The starting design was a 94-residue minibinder set against a putative zinc ribbon domain-containing protein from Bacillota.

Target: MKICQSCGMGIEQDEQKGTNVDATLSEEYCIFCFKDGAFTNDLTIDQYVEIGLDYSPEYQAAGTEEEKTRIKVQARTYLATLKRWK

Starting binder: MKKEIKKRIKKILKKLPDDAEFIFFGGNFFSLDEEAFKKFINNPEFKEAYKKNPEKDIFRIFLVSNLEVILEKYPDSEVAEDIKELIKFLRANA

Here is the predicted structure of the unmutated complex.
């Protein structure tokens, strides 16, 4: 299964794929992350995690700072496995 | 139709393993929740890469793909059948 190496979304269909500088479809990055051969943002991995967590019901529902920290560490650890963030 | 999809997504979310990190992250989590998906892709920190396409239900296209990613990771779980059924339902009602 192909997944976006920036955000982790599935990109099996051409409509989901970003574009390279030569206008061909990216097989590694999705349309939201990658356009014309460049990422659509210049965020650091930590900044990207913080933005993603703002939209995470699990994180928003966490009852303790310890639980929030664990969720954030898990999120960052997963992103660090993707090509963009290595 | 949206009510049925939301009901099935809620059932799937309750059955996912506690360590289903990709649900939580980025596109995979937001692709299961239409409102979160739309808010995330319209985040002002991103350059607008996606042009509006009124003929395509982009959420459902990503929903199917992300359900397939989950199924590939948890193929023998009790949630796998629910995922297969939702994919079938989404494809039949596209």

The binder's Phe30 and Phe40 lay against the target helix bearing Tyr55. Its Phe37, Ile41, Tyr50 and Phe62 gathered around the target's loop residue Phe32, and its fourth helix ran past target Gln16 and Met1. All structures and outcomes here were computed, and none was confirmed by experiment. Residues below are the binder's unless assigned to the target.

## Trial 1: Positions 29 and 41

What leucine in place of Phe29 and alanine in place of Ile41 did was reduce predicted binding. Ile41 had packed on target Phe32, while Phe29 had no steady partner. The variant could not be placed reliably, leaving the cause uncertain.

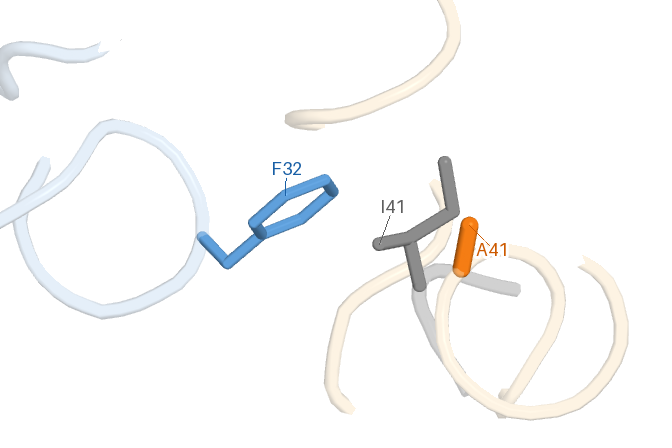
Alanine in place of Ile41 near target Phe32, with the old side chain gray, the new orange and the target blue. Only one of the repeated predictions is pictured each time, with dashes for its possible hydrogen bonds; the text follows the consensus of the predictions, so the two can differ.

## Trial 2: Positions 28, 37 and 47

For glutamine in place of Asn28, tyrosine in place of Phe37 and phenylalanine in place of Lys47, predicted binding was lower. The originals had met target Gly8, Phe32 and Thr40, respectively. No dependable pose showed what replaced those contacts.

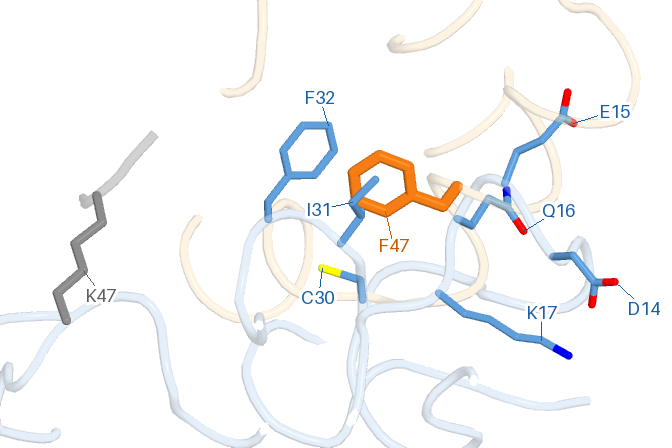
Phenylalanine in place of Lys47, laid onto the earlier pose, with target Glu15, Ile31 and Phe32.

## Trial 3: Positions 40, 65 and 68

Leucine in place of Phe40, asparagine in place of Ser65 and leucine in place of Glu68 disfavored modelled binding. Phe40 had covered target Ile51 and Tyr55, Ser65 had hydrogen-bonded to target Gln16, and Glu68 had touched target Met1. Placement was again uncertain, so the starting sequence remained the working design.

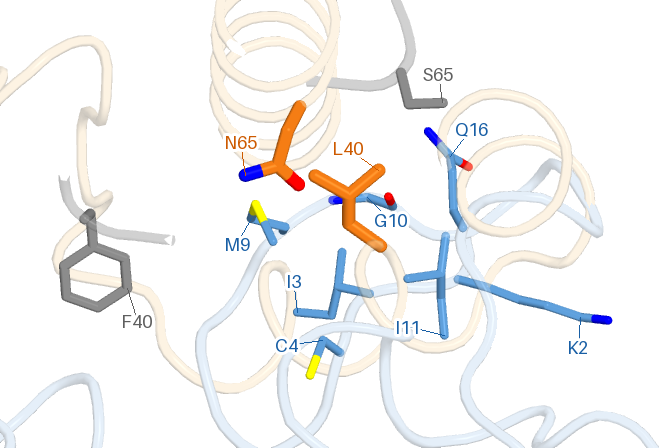
Leucine in place of Phe40 and asparagine in place of Ser65, laid onto the earlier pose, with target Met9, Gly10 and Gln16.

## Trial 4: Positions 21 and 53

Tyrosine in place of both Glu21 and Asn53 greatly boosted predicted binding. Neither original had a steady partner. Tyr21 now packed on target Glu58 and Tyr53 on target Ile31 and Phe32, suggesting that the broad rings covered unused surface. Arg60 also gained a salt bridge to target Glu15. Both substitutions entered the working design.

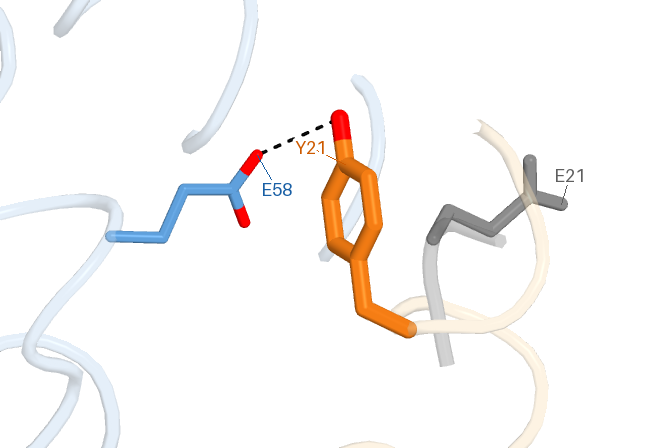
Tyrosine in place of Glu21 beside target Glu58, with the old binder laid onto the new pose.

## Trial 5: Positions 25 and 68

For alanine in place of Phe25 and methionine in place of Glu68, expected binding was lower. Alanine lost the ring's packing on target Leu53, Ala75 and Leu79. Methionine still touched target Met1 but could not keep glutamate's hydrogen bond to target Gln16. Either loss might have mattered.

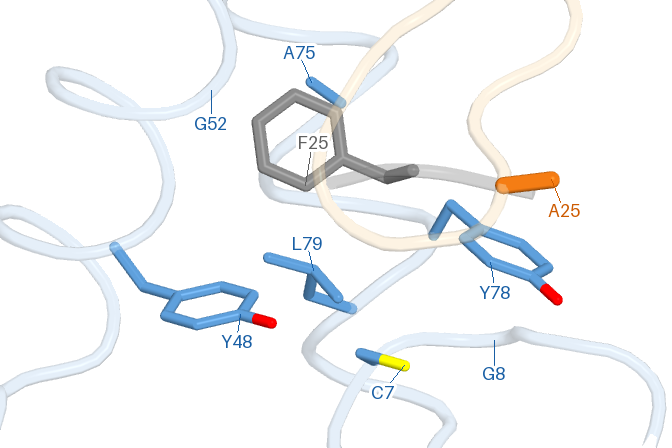
Alanine in place of Phe25, with target Ala75, Tyr78 and Leu79.

## Trial 6: Positions 24 and 60

Tyrosine in place of Phe24 and methionine in place of Arg60 strongly disfavored predicted binding. Neither ring at 24 held a steady contact. Uncharged methionine lost the salt bridge to target Glu15, and Ile61 left that residue too, plausibly loosening this edge.

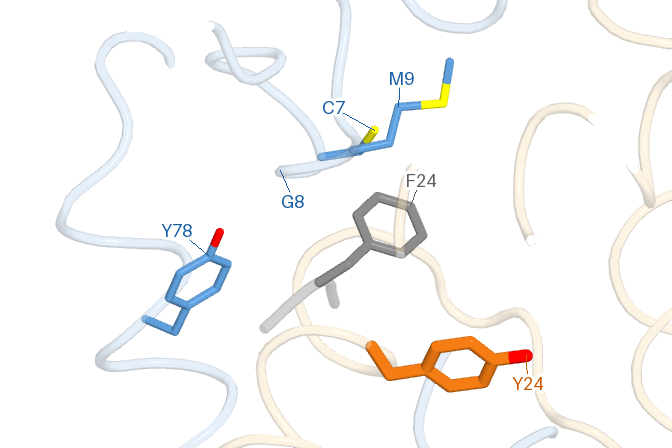
Tyrosine in place of Phe24, with target Cys7, Gly8 and Tyr78.

## Trial 7: Positions 24, 29 and 91

Tyrosine in place of Phe24, leucine in place of Phe29 and phenylalanine in place of Arg91 sharply reduced modelled binding. Tyr24 reached target Gly8 and Phe91 reached target Gln13, while Leu29 lost only glancing contacts. These changes hardly explained the drop, though Tyr24 had now accompanied both recent steep falls.

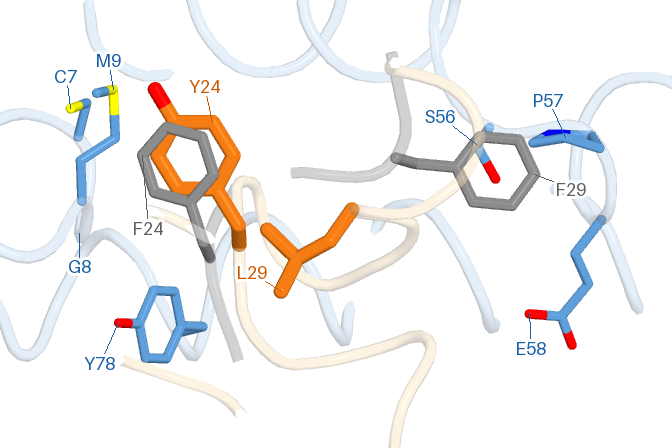
Tyrosine in place of Phe24 and leucine in place of Phe29, with target Gly8, Ser56 and Pro57.

## Trial 8: Positions 25, 62 and 72

For leucine in place of Phe25, tyrosine in place of Phe62 and isoleucine in place of Glu72, predicted binding was much lower. Leu25 only grazed target Ala75 and Leu79. Tyr62 left target Met9 and scarcely reached target Phe32, perhaps because its hydroxyl suited that nonpolar patch poorly. Ile72 still met target Met1.

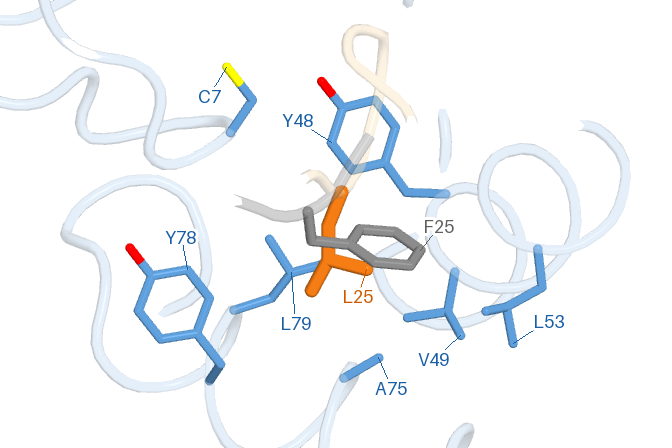
Leucine in place of Phe25, with target Leu53, Ala75 and Leu79.

## Trial 9: Positions 43, 68 and 72

Glutamine in place of Asn43 and aspartate in place of both Glu68 and Glu72 had a roughly neutral influence on predicted binding. The pose shifted. Gln43 packed on target Tyr55 without the former hydrogen bond, and the shorter acids largely withdrew from target Met1 and Gln16. Those contacts seemed dispensable here, but the working design stayed unchanged.

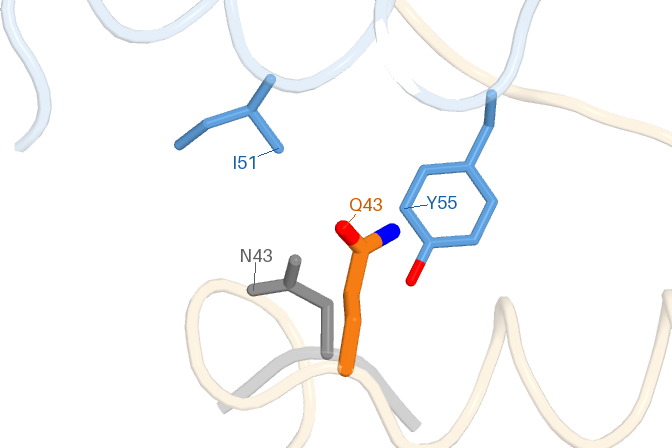
Glutamine in place of Asn43, with target Ile51 and Tyr55.

## Trial 10: Positions 29, 30 and 58

What proline in place of Phe29, tyrosine in place of Phe30 and leucine in place of Ile58 did was boost predicted binding. In a shifted pose, Pro29 packed on target Tyr55, formerly a partner of Phe30. Tyr30 reached target Leu53 and Ala75 and made backbone hydrogen bonds with target Gly52 and Ser56. Leu58 kept the contact with target Phe32, and Phe22 gained packing. Proline's rigidity may have helped seat the loop. All three were carried forward.

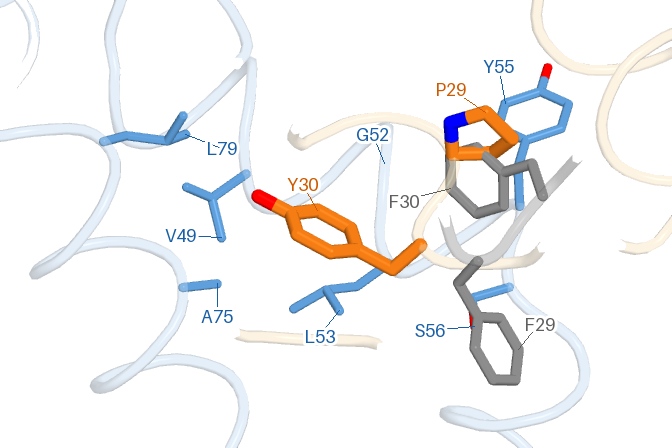
Tyrosine in place of Phe30 and proline in place of Phe29 near target Gly52, Tyr55 and Ser56, with the old binder laid onto the new pose.

## Trial 11: Positions 22 and 64

For isoleucine in place of Phe22 and of Val64, modelled binding was lower. Phe22 had spanned target Leu53, Glu58, Tyr59 and Ile71, whereas the smaller Ile22 met target Gln74 and Ala75. Position 64 merely brushed target Gln16 either way.

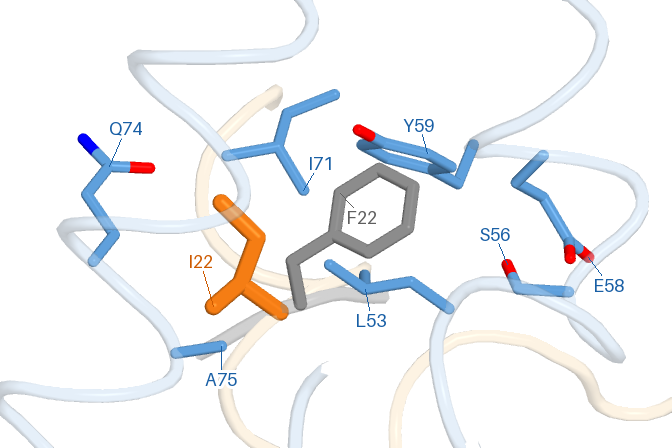
Isoleucine in place of Phe22, with target Leu53, Tyr59 and Ala75.

## Trial 12: Positions 22 and 73

Isoleucine in place of Phe22 with asparagine in place of Lys73 disfavored predicted binding. Ile22 packed only on target Gln74, and position 73 had no steady partner before or after.

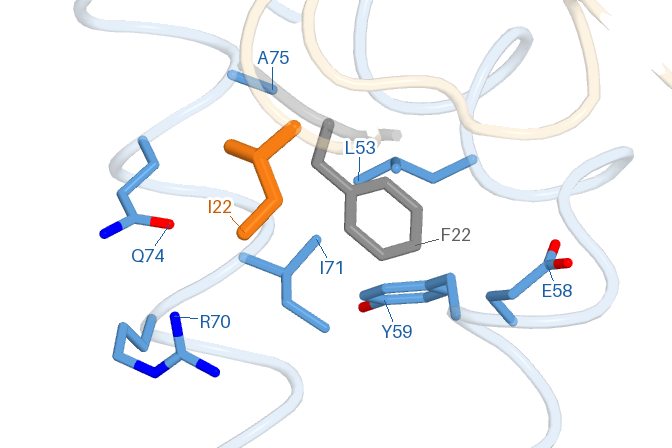
Isoleucine in place of Phe22, with target Tyr59, Ile71 and Gln74.

## Trial 13: Positions 22, 64 and 73

Combining isoleucine in place of Phe22 and of Val64 with asparagine in place of Lys73 reduced expected binding. Ile22 again retreated to target Gln74. As the substitution shared by these three trials, it was the likeliest cause, although it was never tested alone.

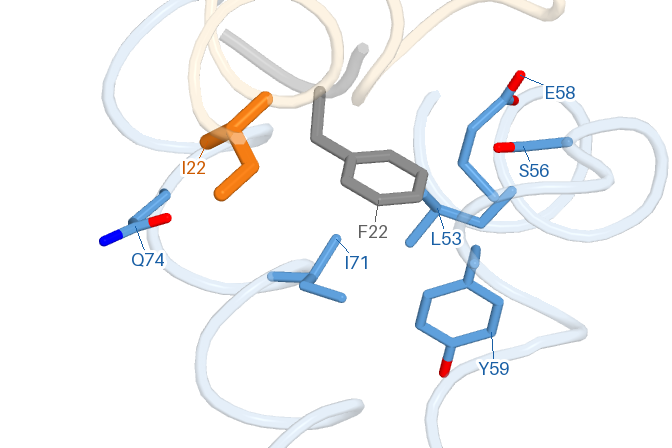
Isoleucine in place of Phe22, with target Leu53, Glu58 and Gln74.

## Trial 14: Positions 28, 54 and 88

For glycine in place of Asn28, aspartate in place of Pro54 and glutamate in place of Lys88, predicted binding was higher. Gly28 gave up a hydrogen bond to target Tyr48, the other positions made no steady contact, and Phe22 moved toward target Gln74 and Ala75. The contacts left the gain unexplained, though glycine may have eased the loop's turn. All three joined the working design.

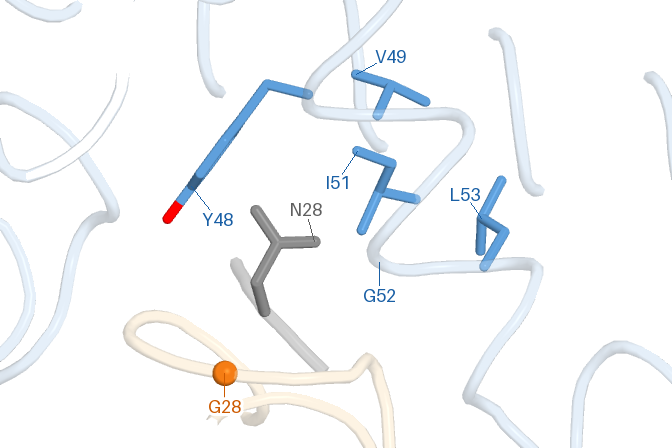
Glycine in place of Asn28, with target Tyr48 and Gly52.

## Trial 15: Positions 42 and 91

Glutamine in place of both Asn42 and Arg91 favored modelled binding. Position 42 stayed out of steady contact. Gln91 hydrogen-bonded to target Gln13, which arginine had only skimmed, and Glu68 bonded to it too. This polar pairing plausibly helped, and both substitutions were kept.

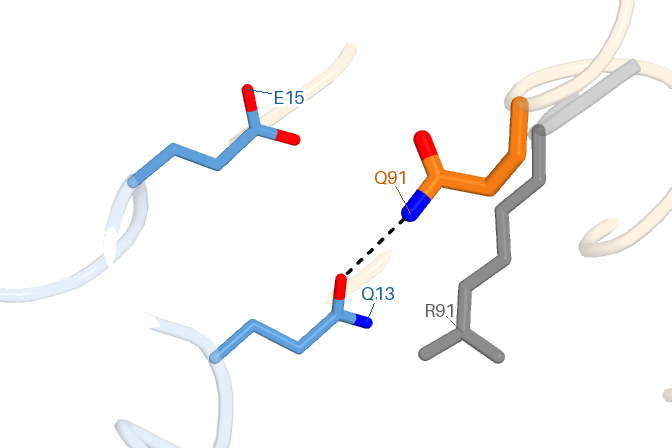
Glutamine in place of Arg91, with target Gln13 and Glu15.

## Trial 16: Positions 50, 61 and 72

Arginine in place of Tyr50 and asparagine in place of both Ile61 and Glu72 greatly reduced predicted binding. Tyr50 and Ile61 had packed on target Phe32, and Glu72 on target Met1. Polar replacements probably suited that ring poorly, but no trustworthy pose emerged.

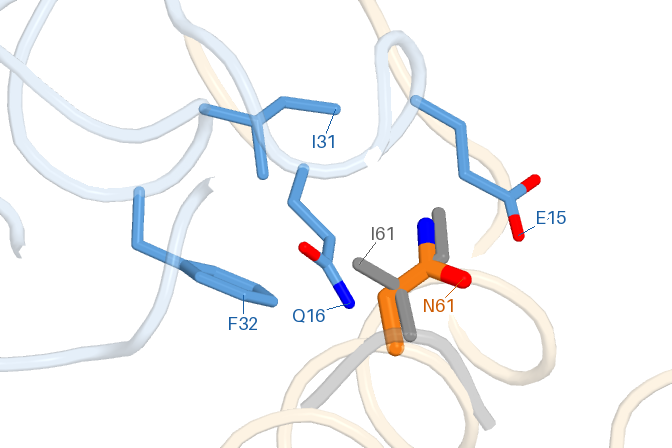
Asparagine in place of Ile61, laid onto the earlier pose, with target Glu15, Gln16 and Phe32.

## Trial 17: Positions 19, 45 and 64

For alanine in place of Asp19, aspartate in place of Glu45 and leucine in place of Val64, expected binding was far lower. Ala19 lost a salt bridge to target Arg70, the shorter Asp45 hardly reached target Leu43 and Ile51, and position 64 stayed peripheral. Pro29 and Tyr30 also lost contacts, suggesting a wider loosening.

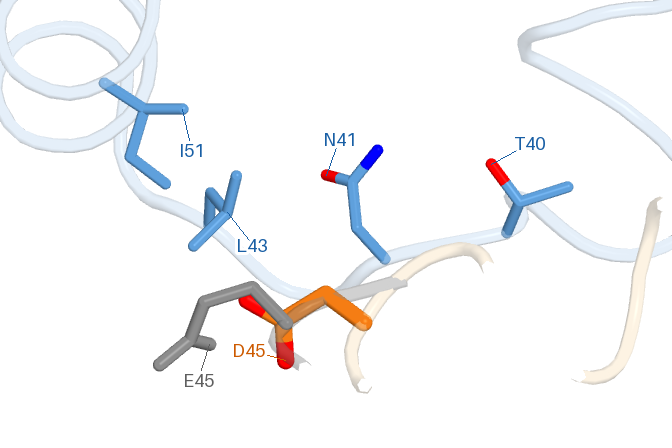
Aspartate in place of Glu45, with target Leu43 and Ile51.

## Trial 18: Positions 53 and 61

Phenylalanine in place of Tyr53 and alanine in place of Ile61 strongly disfavored predicted binding. The ring at 53 moved from target Ile31 to target Phe32, while Ala61 lost the packing on target Glu15, Gln16 and Phe32. Together with trial 16, this suggested that position 61 needed nonpolar bulk.

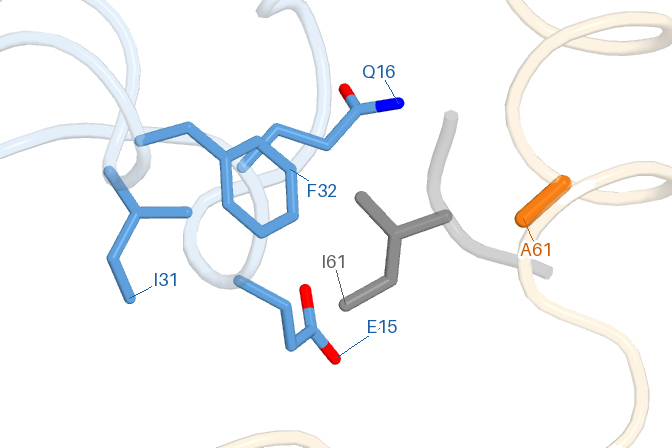
Alanine in place of Ile61, with target Glu15, Gln16 and Phe32.

## What the target wanted

The working design from trial 15 was the best overall, with a confidently modelled interface and far better predicted binding than the start.

Final binder: MKKEIKKRIKKILKKLPDDAYFIFFGGGPYSLDEEAFKKFIQNPEFKEAYKKYDEKDLFRIFLVSNLEVILEKYPDSEVAEDIKELIEFLQANA

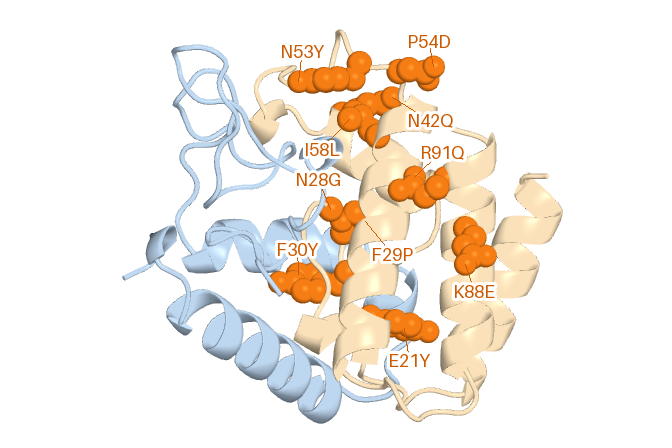
The final complex, with the target pale blue, the binder pale orange and side chains differing from the start as orange spheres.

The predictions favored nonpolar and aromatic cover around target Ile31 and Phe32, supplied by Phe37, Tyr50, Tyr53, Leu58, Ile61 and Phe62. Along the target's Ile51 to Tyr59 stretch, they favored rings at 21, 22, 30 and 40, with proline at 29. At the edges, they favored complementary polar partners: Asp19 for target Arg70, Arg60 for target Glu15 and Gln91 for target Gln13.

They argued against shrinking Phe22, Phe25, Glu45 or Ile61, adding hydroxyls at 24 or 62, putting polar replacements around target Phe32, and removing the salt bridges. Because substitutions always came in groups, each of these preferences remained an inference.